Engineer: The target is a YCII-related domain-containing protein from Actinomycetes.

Target sequence: MFVITLSYVADLDRIDEAMDDHREWVDGQFEDGVFVASGAMVPRTGGVILAAGLERPELEARLALDPFQQKGLAEYTIVEFAPRKVVPGLERLQA

Starting nanobody, residues counted straight along the chain: QVQLVESGGGVVQPGRSLRLSCAASGSGFRPLYAGWYRQAPGKQRELVASIVIESGRTNYADSVKGRFTISRDNSKNTMYLQMNSLKPEDTAVYYCYALARPLSPGRRRKTSLYWGQGTQVTVSS

This is the structural model for those sequences.
């Protein structure tokens, strides 16, 4: 399982201009079943993504297609962990 | 059914060149992102080179920048890795891979990662 942080490296005006394309890409990852959660950081300096059910090479390939990455608008950090414990109903995260 | 097949590996002396090929069979797939990984004995797999298909944006590991070049020929559905100035530390099994969506008529086709079987590159005196 992966925790991905996106840190914005451009002005919010440029982020907002690319936001629709970014969200479309995010929606595609949810449709493929590889993203399980995503949202804006508080305060709004970036985003956080939870991904599961894939290996690191596939995750990196998918992130390279993010419009924010392709336009140089954000930098990514990937943390992989093995979820030893989940609440009832979230067992898919341990796959 | 998509299969990726590598070729062009071999044994060469340091300072020489090799060109690896990765051909896709079963022409019913459209790559979005493709590249090369390698794995040396006793080491983890590492990314060597990659390309975003739509934009042509490339990325290289620091250890191969300026020596290796990734390219593709869409008419032959083939990707290449030109490896110049080879060093003993480049010795590894080289794997091509592609993130792609199958071009089948079904609506539930997911983008998936496809791997080749690997080709050995040995750089030795």
């Amino acid at each position: 399982m992966f925790v991905i942080t996106l840190s914005y490296v451009a002005d919010l005006d440029r982020i907002d201009e690319a936001m629709d394309d970014h969200r479309e890409w995010v929606d595609g990852q949810f449709e493929d079943g590889v993203f399980v959660a995503s949202g804006a950081m508080v305060p709004r300096t970036g985003g956080v993504i939870l991904a599961a059910g894939l290996e690191r090479p596939e995750l990196e390939a998918r992130l390279a297609l993010d419009p924010f990455q392709q336009k140089g608008l954000a930098e990514y950090t990937i943390v992989e962990f093995a979820p030893r414990k989940v609440v009832p109903g979230l067992e898919r995260l341990q796959a | 059914q998509v299969q990726l097949v590598e070729s062009g590996g071999g044994v060469v002396q340091p300072g020489r060149s090799l060109r690896l090929s990765c051909a896709a069979s079963g022409s019913g797939f459209r790559p979005l992102y493709a590249g090369w990984y390698r794995q040396a004995p006793g080491k983890q797999r590492e990314l060597v080179a990659s390309i975003v298909i739509e934009s042509g944006r490339t990325n290289y590991a620091d250890s191969v920048k300026g020596r290796f070049t990734i390219s593709r020929d869409n008419s032959k559905n083939t990707m290449y890795l030109q490896m110049n100035s080879l060093k003993p530390e480049d010795t590894a099994v080289y794997y091509c891979y592609a993130l792609a969506r199958p071009l089948s008529p079904g609506r539930r086709r997911k983008t998936s990662l496809y791997w080749g079987q690997g080709t050995q590159v040995t750089v030795s005196s």

Analyst: All structures and binding outcomes here come from computation; none was measured in a laboratory.

Engineer: The first trial is L99N + T111K, both in the binder's CDR3. In the template, L99 lies against the target's A61 and R62, and the backbone of T111 hydrogen-bonds to R62. Do these substitutions improve or worsen predicted binding?

Analyst: They worsen it, by a large margin in the predictions, so the template stands. The model reaches no pose it trusts, which leaves no new contacts to read. One likely factor is that asparagine puts a polar group where leucine met A61, but the pair can't be separated.

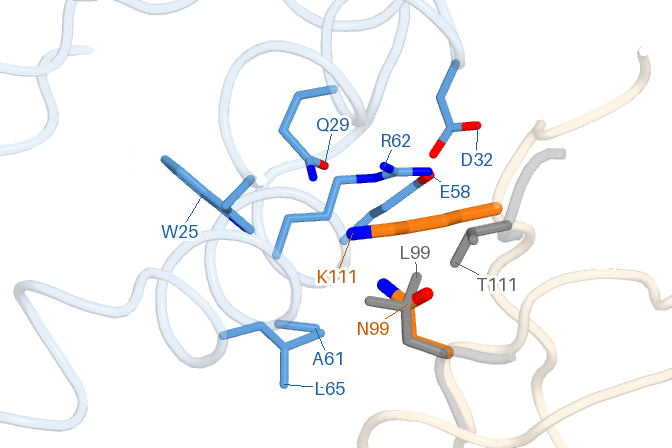
Close-up of L99N + T111K laid onto the earlier design's pose, with the old side chains gray, the new ones orange and target residues including A61, R62 and L65 blue. Each close-up shows one of several predicted models, with close polar atoms joined by dashes; some don't hold up in repeat predictions, and the text doesn't count them.

Engineer: Next, K110R + T111S, again in CDR3. K110 rests against the target's D32, and T111 offers its backbone hydrogen bond to R62. What is the predicted consequence for target engagement?

Analyst: Probably stronger engagement, and this pair becomes the new template. R110 keeps its contact with D32, adds a side-chain hydrogen bond to that residue's backbone and forms a salt bridge with E58, though it also sits near the like-charged R62. S111 keeps the backbone bond to R62, and its side chain hydrogen-bonds with D32 and R62. Elsewhere, the binder's S55 now bonds to Q70, R57 to the backbone of Q70, and R108 to the backbone of G28. Arginine's positive charge beside two acids is a plausible help, but the two substitutions share the credit.

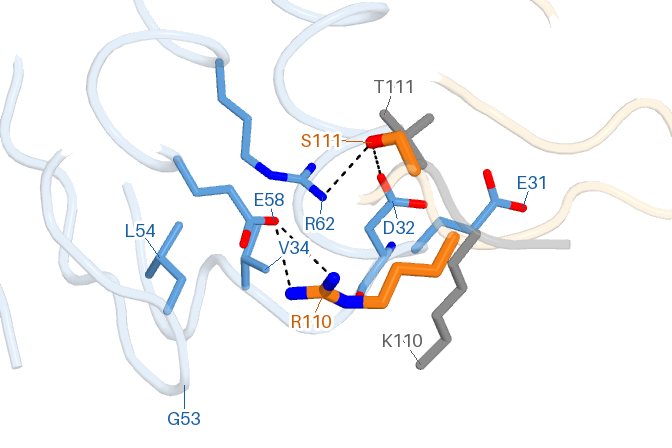
Close-up of K110R + T111S, with target residues including D32, E58 and R62.

Engineer: Now L99I alone, at the CDR3 leucine that touches A61 and R62. Judge the variant: does predicted binding drop?

Analyst: Yes, it drops steeply in the predictions, and the template is unchanged. The pose shifts. I99 meets E58 and R62 instead, and the binder's Y97 moves onto A61. In CDR1, L32 loses L65, while Y33 loses A61 and A64. Isoleucine is as greasy as leucine but branches differently, so the likely issue is shape.

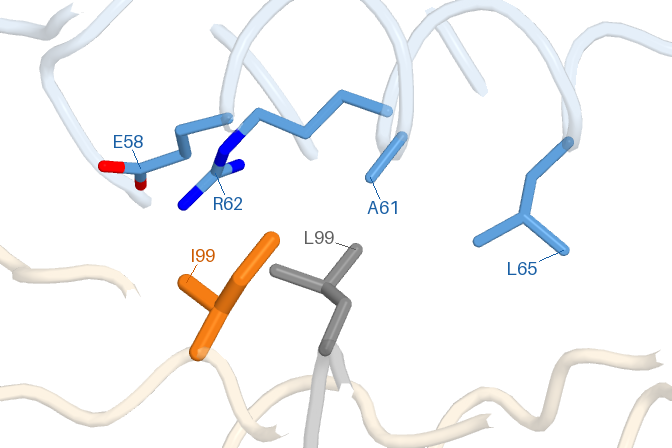
Close-up of L99I, with target residues E58, A61, R62 and L65.

Engineer: R108K, also in CDR3. R108 hydrogen-bonds to the backbone of G28, lies against G28 and E31, and forms salt bridges with E31 and D32. Does lysine weaken or strengthen the predicted association?

Analyst: It weakens it, according to the model, and the template stays. K108 makes only marginal contact with E31. Lysine keeps the positive charge, so charge alone seems not to be enough here; arginine's broader charged group probably matters too.

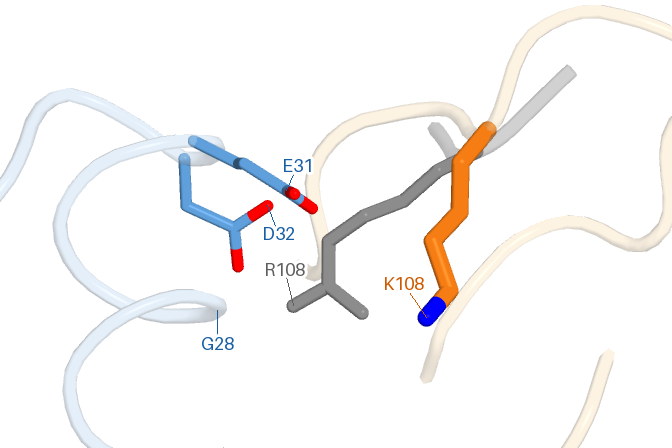
Close-up of R108K, with target residues G28, E31 and D32.

Engineer: Y33A + R110T joins CDR1 and CDR3. Y33 covers A61, A64 and L65; R110 has the D32 contacts and the E58 salt bridge. Is predicted binding improved or worsened?

Analyst: Worsened, so the prediction leaves the template in place. A33 still meets L65 but no longer A61 or A64, while T110 only grazes D32. Y97 picks up A61, and R108 loses its contacts with G28 and its packing against E31. Both new side chains are smaller and probably cover less of the target, but the trial can't say which one costs more.

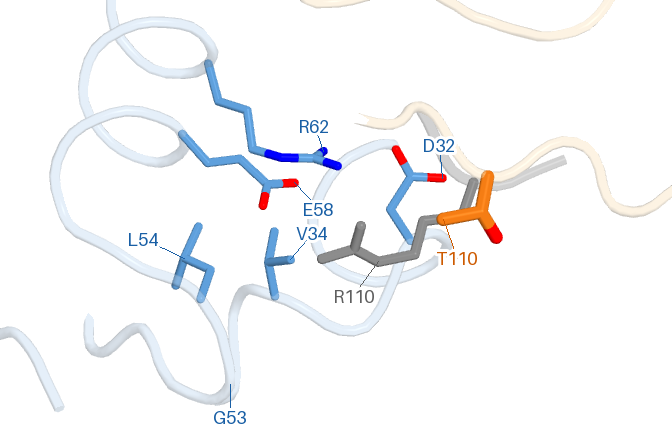
Close-up of R110T, with target residues including D32, E58 and R62.

Engineer: S55R + R110L. S55, in CDR2, hydrogen-bonds to Q70, and R110 is the same CDR3 arginine as before. Predict the consequence for engagement.

Analyst: Probably much weaker engagement, and the template is kept. No trustworthy pose emerges, so the new contacts are unknown. Leucine carries no charge and can't replace the salt bridge with E58, which may contribute, but the effect of S55R is not isolated.

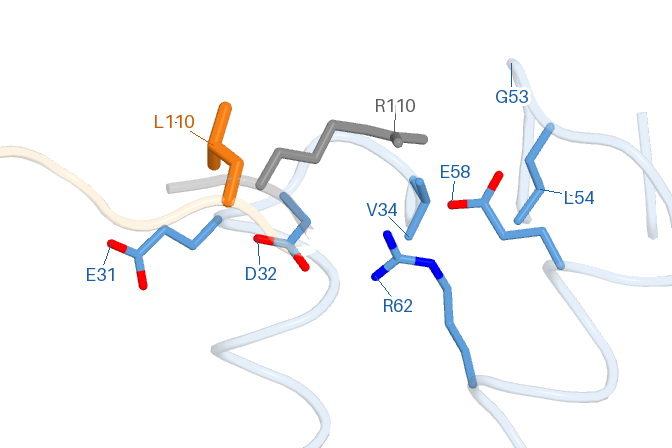
Close-up of R110L, with target residues including D32, E58 and R62.

Engineer: R108L puts a greasy side chain where the arginine meets G28, E31 and D32. Does predicted binding drop?

Analyst: Yes, it drops heavily in the predictions; the template remains. L108 has no lasting contact with the target, and S55 loses its bond to Q70. An uncharged side chain has nothing to pair with E31 and D32, which is the likely reason.

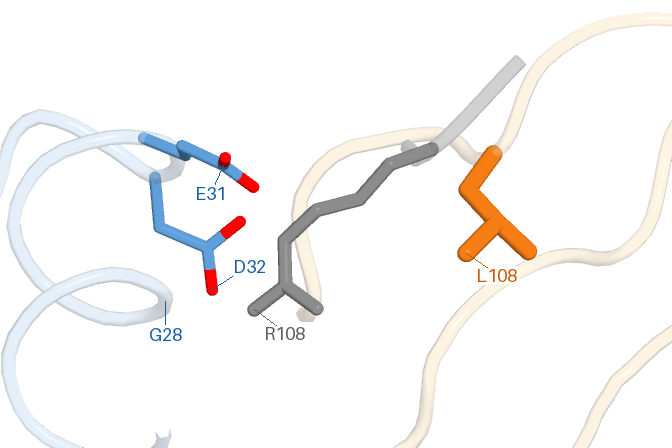
Close-up of R108L, with target residues G28, E31 and D32.

Engineer: L113V, near the end of CDR3. L113 lies against P57 and E58. Does valine weaken or strengthen the predicted association?

Analyst: It does neither; the model ranks the two about equal, and the template isn't replaced. V113 keeps E58 but gives up P57, while V52 in CDR2 gains A64. Valine is smaller yet still greasy, so this spot seems to tolerate a modest trim.

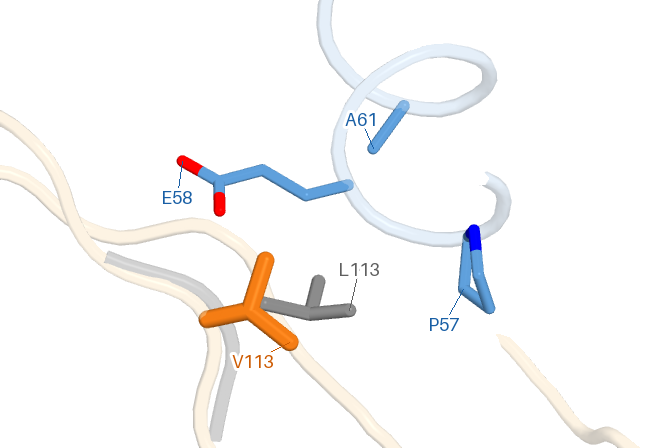
Close-up of L113V, with target residues P57, E58 and A61.

Engineer: Y33S + L113A shrinks two positions at once: the CDR1 tyrosine over A61, A64 and L65, and the CDR3 leucine on P57 and E58. Better or worse predicted binding?

Analyst: Much worse in the predictions, and the template holds. S33 has only slight contact with A61 and L65. A113 keeps E58 and loses P57, and Y97 again gains A61. The lost bulk probably uncovers part of the greasy patch, though the two substitutions can't be ranked against each other.

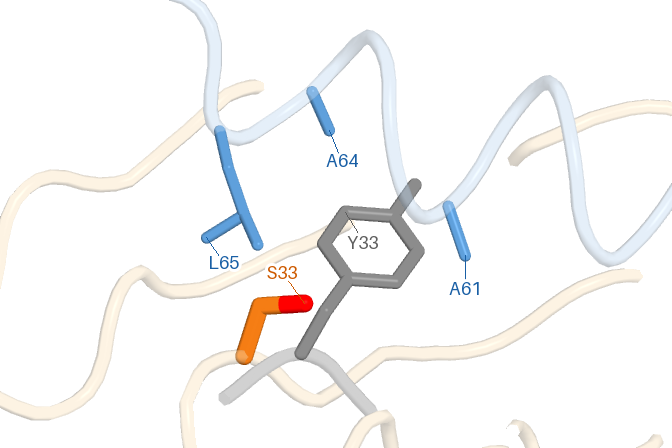
Close-up of Y33S, with target residues A61, A64 and L65.

Engineer: L32G + S55D. L32, in CDR1, rests on L65; S55, in CDR2, bonds to Q70. What do the predictions suggest for engagement?

Analyst: Probably weaker engagement, with no change of template. G32 and D55 keep only marginal contact with L65 and Q70. R57 switches its hydrogen bond from the backbone of Q70 to that of A64, and R108 loses G28. Glycine has no side chain to cover L65, a likely part of the cost, but S55D is untested alone.

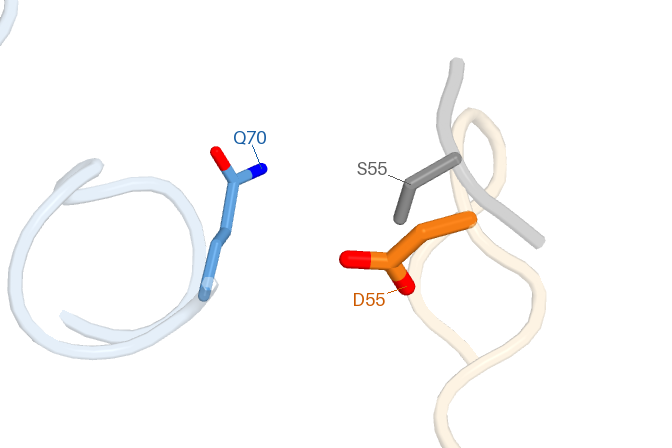
Close-up of S55D, with target residue Q70.

Engineer: R108Q keeps a polar side chain at the arginine facing G28, E31 and D32, but removes the charge. Does predicted binding drop?

Analyst: Yes, it drops, and the prediction favors keeping the template. Q108 finds no stable contact with the target. Glutamine can hydrogen-bond but can't form salt bridges with E31 and D32, which probably explains the loss.

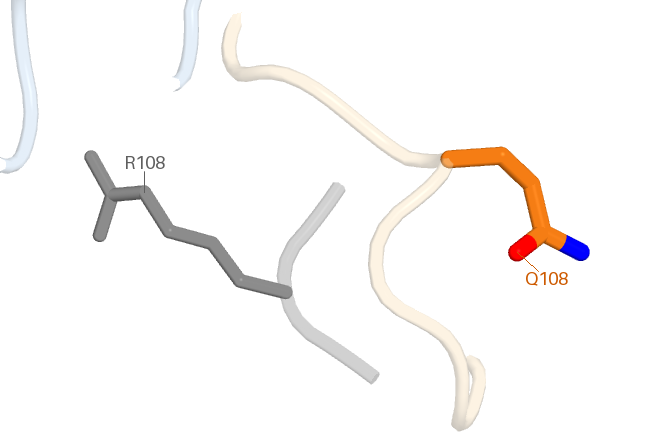
Close-up of R108Q, the old binder laid onto the new pose, with no target residue near enough to be drawn.

Engineer: L32E + R57I. L32 still rests on L65. R57, in CDR2, lies against Q70 and hydrogen-bonds to its backbone. Is the predicted association weakened or strengthened?

Analyst: Strengthened, so the model's preference makes this pair the new template. E32 still rests on L65, and I57 stays against Q70 without the hydrogen bond. These contacts don't explain the gain, and neither substitution can claim it alone.

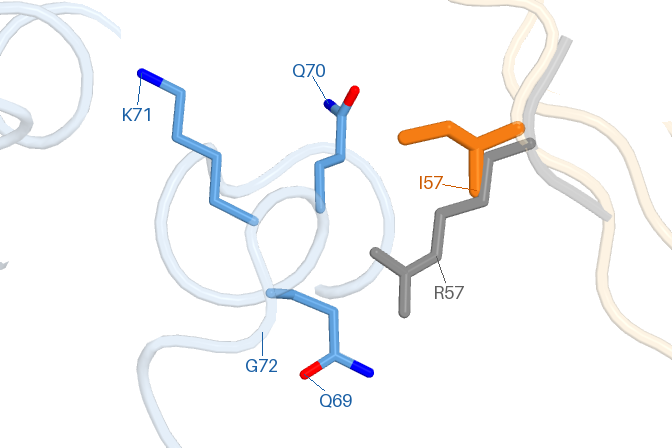
Close-up of R57I, with target residues Q69, Q70, K71 and G72.

Engineer: R108H + R110W changes both CDR3 arginines. R108 engages G28, E31 and D32; R110 touches D32, pairs with E58 and sits near R62. Does this improve or worsen predicted binding?

Analyst: It worsens it greatly in the predictions, and the template stays. H108 has no dependable target contact. W110 keeps D32 but loses the salt bridge with E58. V52 leaves Q70, and S111 loses its side-chain bonds to D32 and R62. The likely cause is less positive charge facing the acids, with the shares of the two substitutions unresolved.

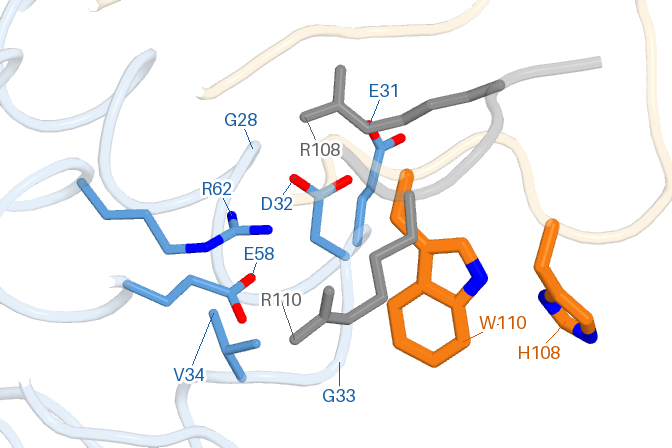
Close-up of R108H + R110W, with target residues including G28, E31, D32, E58 and R62.

Engineer: S111R, in CDR3. S111 bonds to D32 and R62 through its side chain, and to R62 through its backbone as well. Predict the consequence.

Analyst: Probably weaker engagement; the template is retained. R111 forms a salt bridge with D32 and keeps the backbone bond, but its positive charge now lies near that of R62. R108 also loses G28 and its packing against E31. Repulsion from R62 is a reasonable guess at the cause.

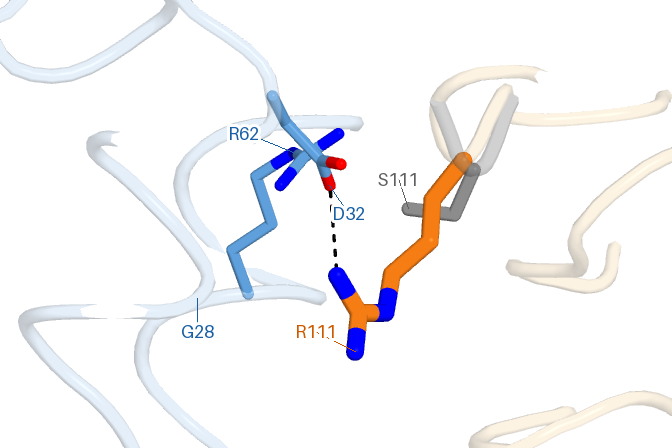
Close-up of S111R, with target residues G28, D32 and R62.

Engineer: Y33L + I57L. Y33 covers A61, A64 and L65 from CDR1, and I57 lies against Q70 from CDR2. Does predicted binding drop?

Analyst: No, it climbs, and on that prediction the pair becomes the new template. L33 keeps A61 and L65 but not A64; L57 stays against Q70. Both positions remain greasy, which suits the surroundings, but the contacts don't explain the gain or divide it.

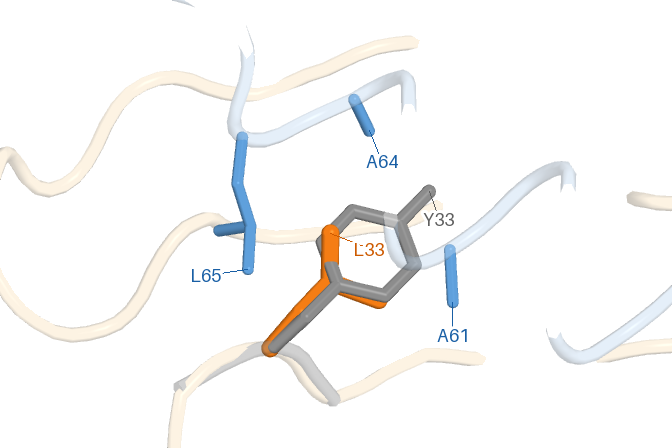
Close-up of Y33L, with target residues A61, A64 and L65.

Engineer: L99D + L113F, both in CDR3. L99 touches A61 and R62; L113 touches P57 and E58. Is the predicted association weaker or stronger?

Analyst: Far weaker in the model, so the template stands. D99 makes only faint contact with A61, R62 and L65, whereas F113 keeps both partners and adds A61. L33 gains A64, but E32 loses L65 and R108 loses its salt bridge with E31. A charged aspartate probably suits A61 and L65 poorly, though L113F may also contribute.

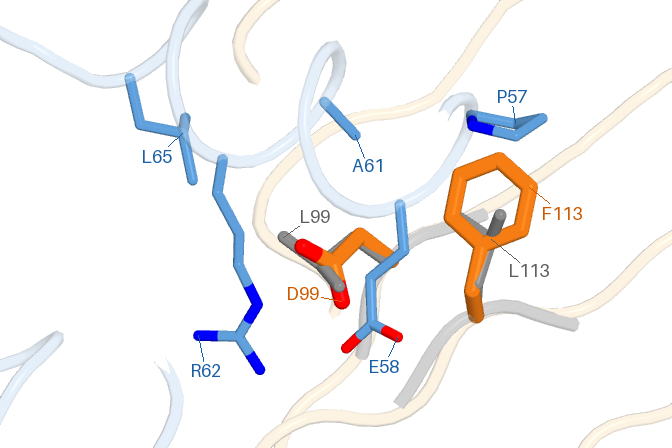
Close-up of L99D + L113F, with target residues P57, E58, A61, R62 and L65.

Engineer: S55R + L99I. S55 bonds to Q70 from CDR2, and L99 is again on A61 and R62. Improved or worsened?

Analyst: Much worse by prediction, and the template is unchanged. R55 keeps a hydrogen bond to Q70, while I99 keeps A61 but loses R62. L99I alone was also predicted to be costly, on an earlier template, so the changed shape at 99 is a likely contributor. S55R remains unisolated.

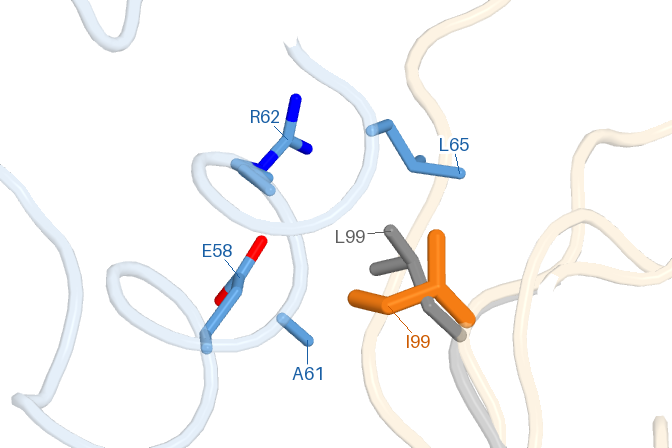
Close-up of L99I, with target residues E58, A61, R62 and L65.

Engineer: L33W, in CDR1. The leucine lies against A61 and L65. What is the predicted effect on engagement?

Analyst: Probably stronger engagement, and W33 enters the template. It lies against A61 but not L65. In the framework, Y37 loses its hydrogen bond to E60 and W115 its contact with P57. The contact changes don't account for the gain; tryptophan's large aromatic surface may help.

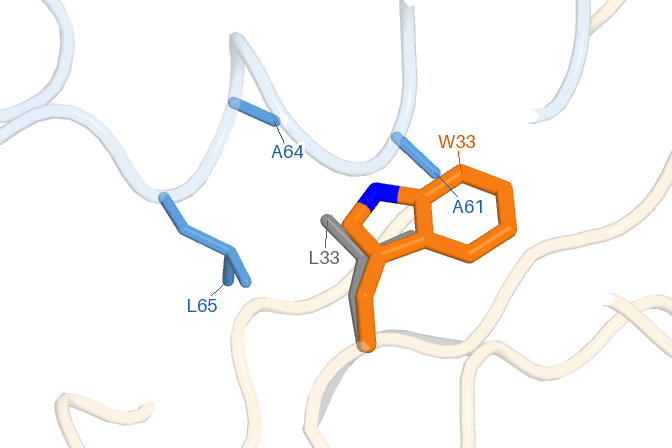
Close-up of L33W, with target residues A61, A64 and L65.

Engineer: R108K again, now on this template. R108 still bonds to the backbone of G28, lies against G28 and E31, and pairs with E31 and D32. Does predicted binding drop this time?

Analyst: No, it holds about steady in the predictions, and the template is kept. K108 only brushes E31, and R110 loses its hydrogen bond to the backbone of G53. R101 is no longer close to the like-charged R62, which might offset some of the loss, but the contacts don't settle it.

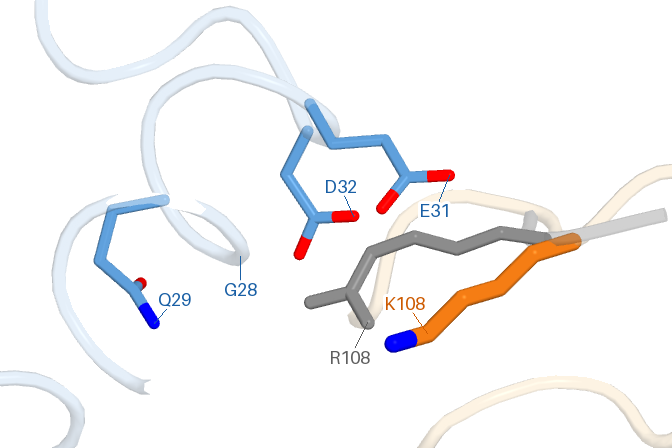
Close-up of R108K, with target residues G28, Q29, E31 and D32.

Engineer: Which design is best overall?

Analyst: The template that gained L33W. It is predicted to bind far better than the start, from which it differs by L32E + Y33W + R57L + K110R + T111S.

Final sequence: QVQLVESGGGVVQPGRSLRLSCAASGSGFRPEWAGWYRQAPGKQRELVASIVIESGLTNYADSVKGRFTISRDNSKNTMYLQMNSLKPEDTAVYYCYALARPLSPGRRRRSSLYWGQGTQVTVSS

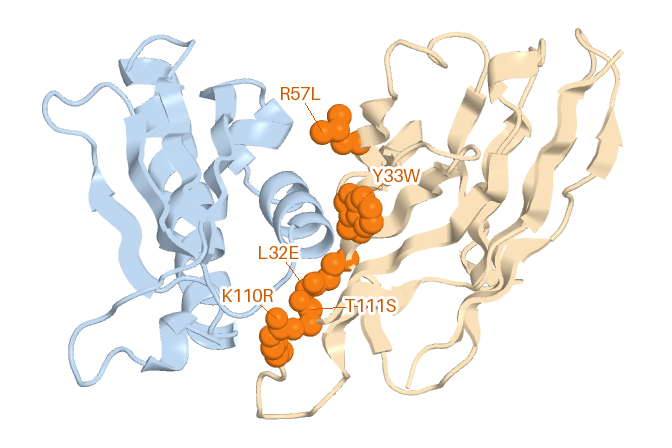
The whole final complex, with the target pale blue, the binder pale orange and the side chains that differ from the start shown as orange spheres.

Engineer: So what does this target want from a binder?

Analyst: The predictions favor a greasy center flanked by positive charge. At 99, they favor leucine against A61 and R62. Isoleucine alone is costly, and the trials containing asparagine or aspartate also fare badly. At 33, a large greasy side chain over A61 looks best: tryptophan beats leucine directly, while alanine and serine appear only in losing pairs. At 113, leucine or valine serves about equally against E58; alanine and phenylalanine are doubtful, since each was tried only alongside another change.

Facing the target's acids, E31, D32 and E58, the binder wants arginines. At 108, leucine and glutamine lose out, histidine sits in a losing pair, and lysine is worse on one template but neutral on a later one. At 110, arginine is the safest choice, though its gain over lysine came together with T111S, and threonine, leucine and tryptophan were never isolated. More positive charge is not always better: at 111, near R62, small serine is predicted to beat arginine.

Around Q70, the predictions favor keeping serine at 55, with the caveat that arginine and aspartate were tried only in pairs. At 57, isoleucine and then leucine arrive in winning pairs, so a greasy side chain is acceptable there, but its own benefit is unproven. The same doubt applies to glutamate at 32, where glycine, also paired, looks unpromising.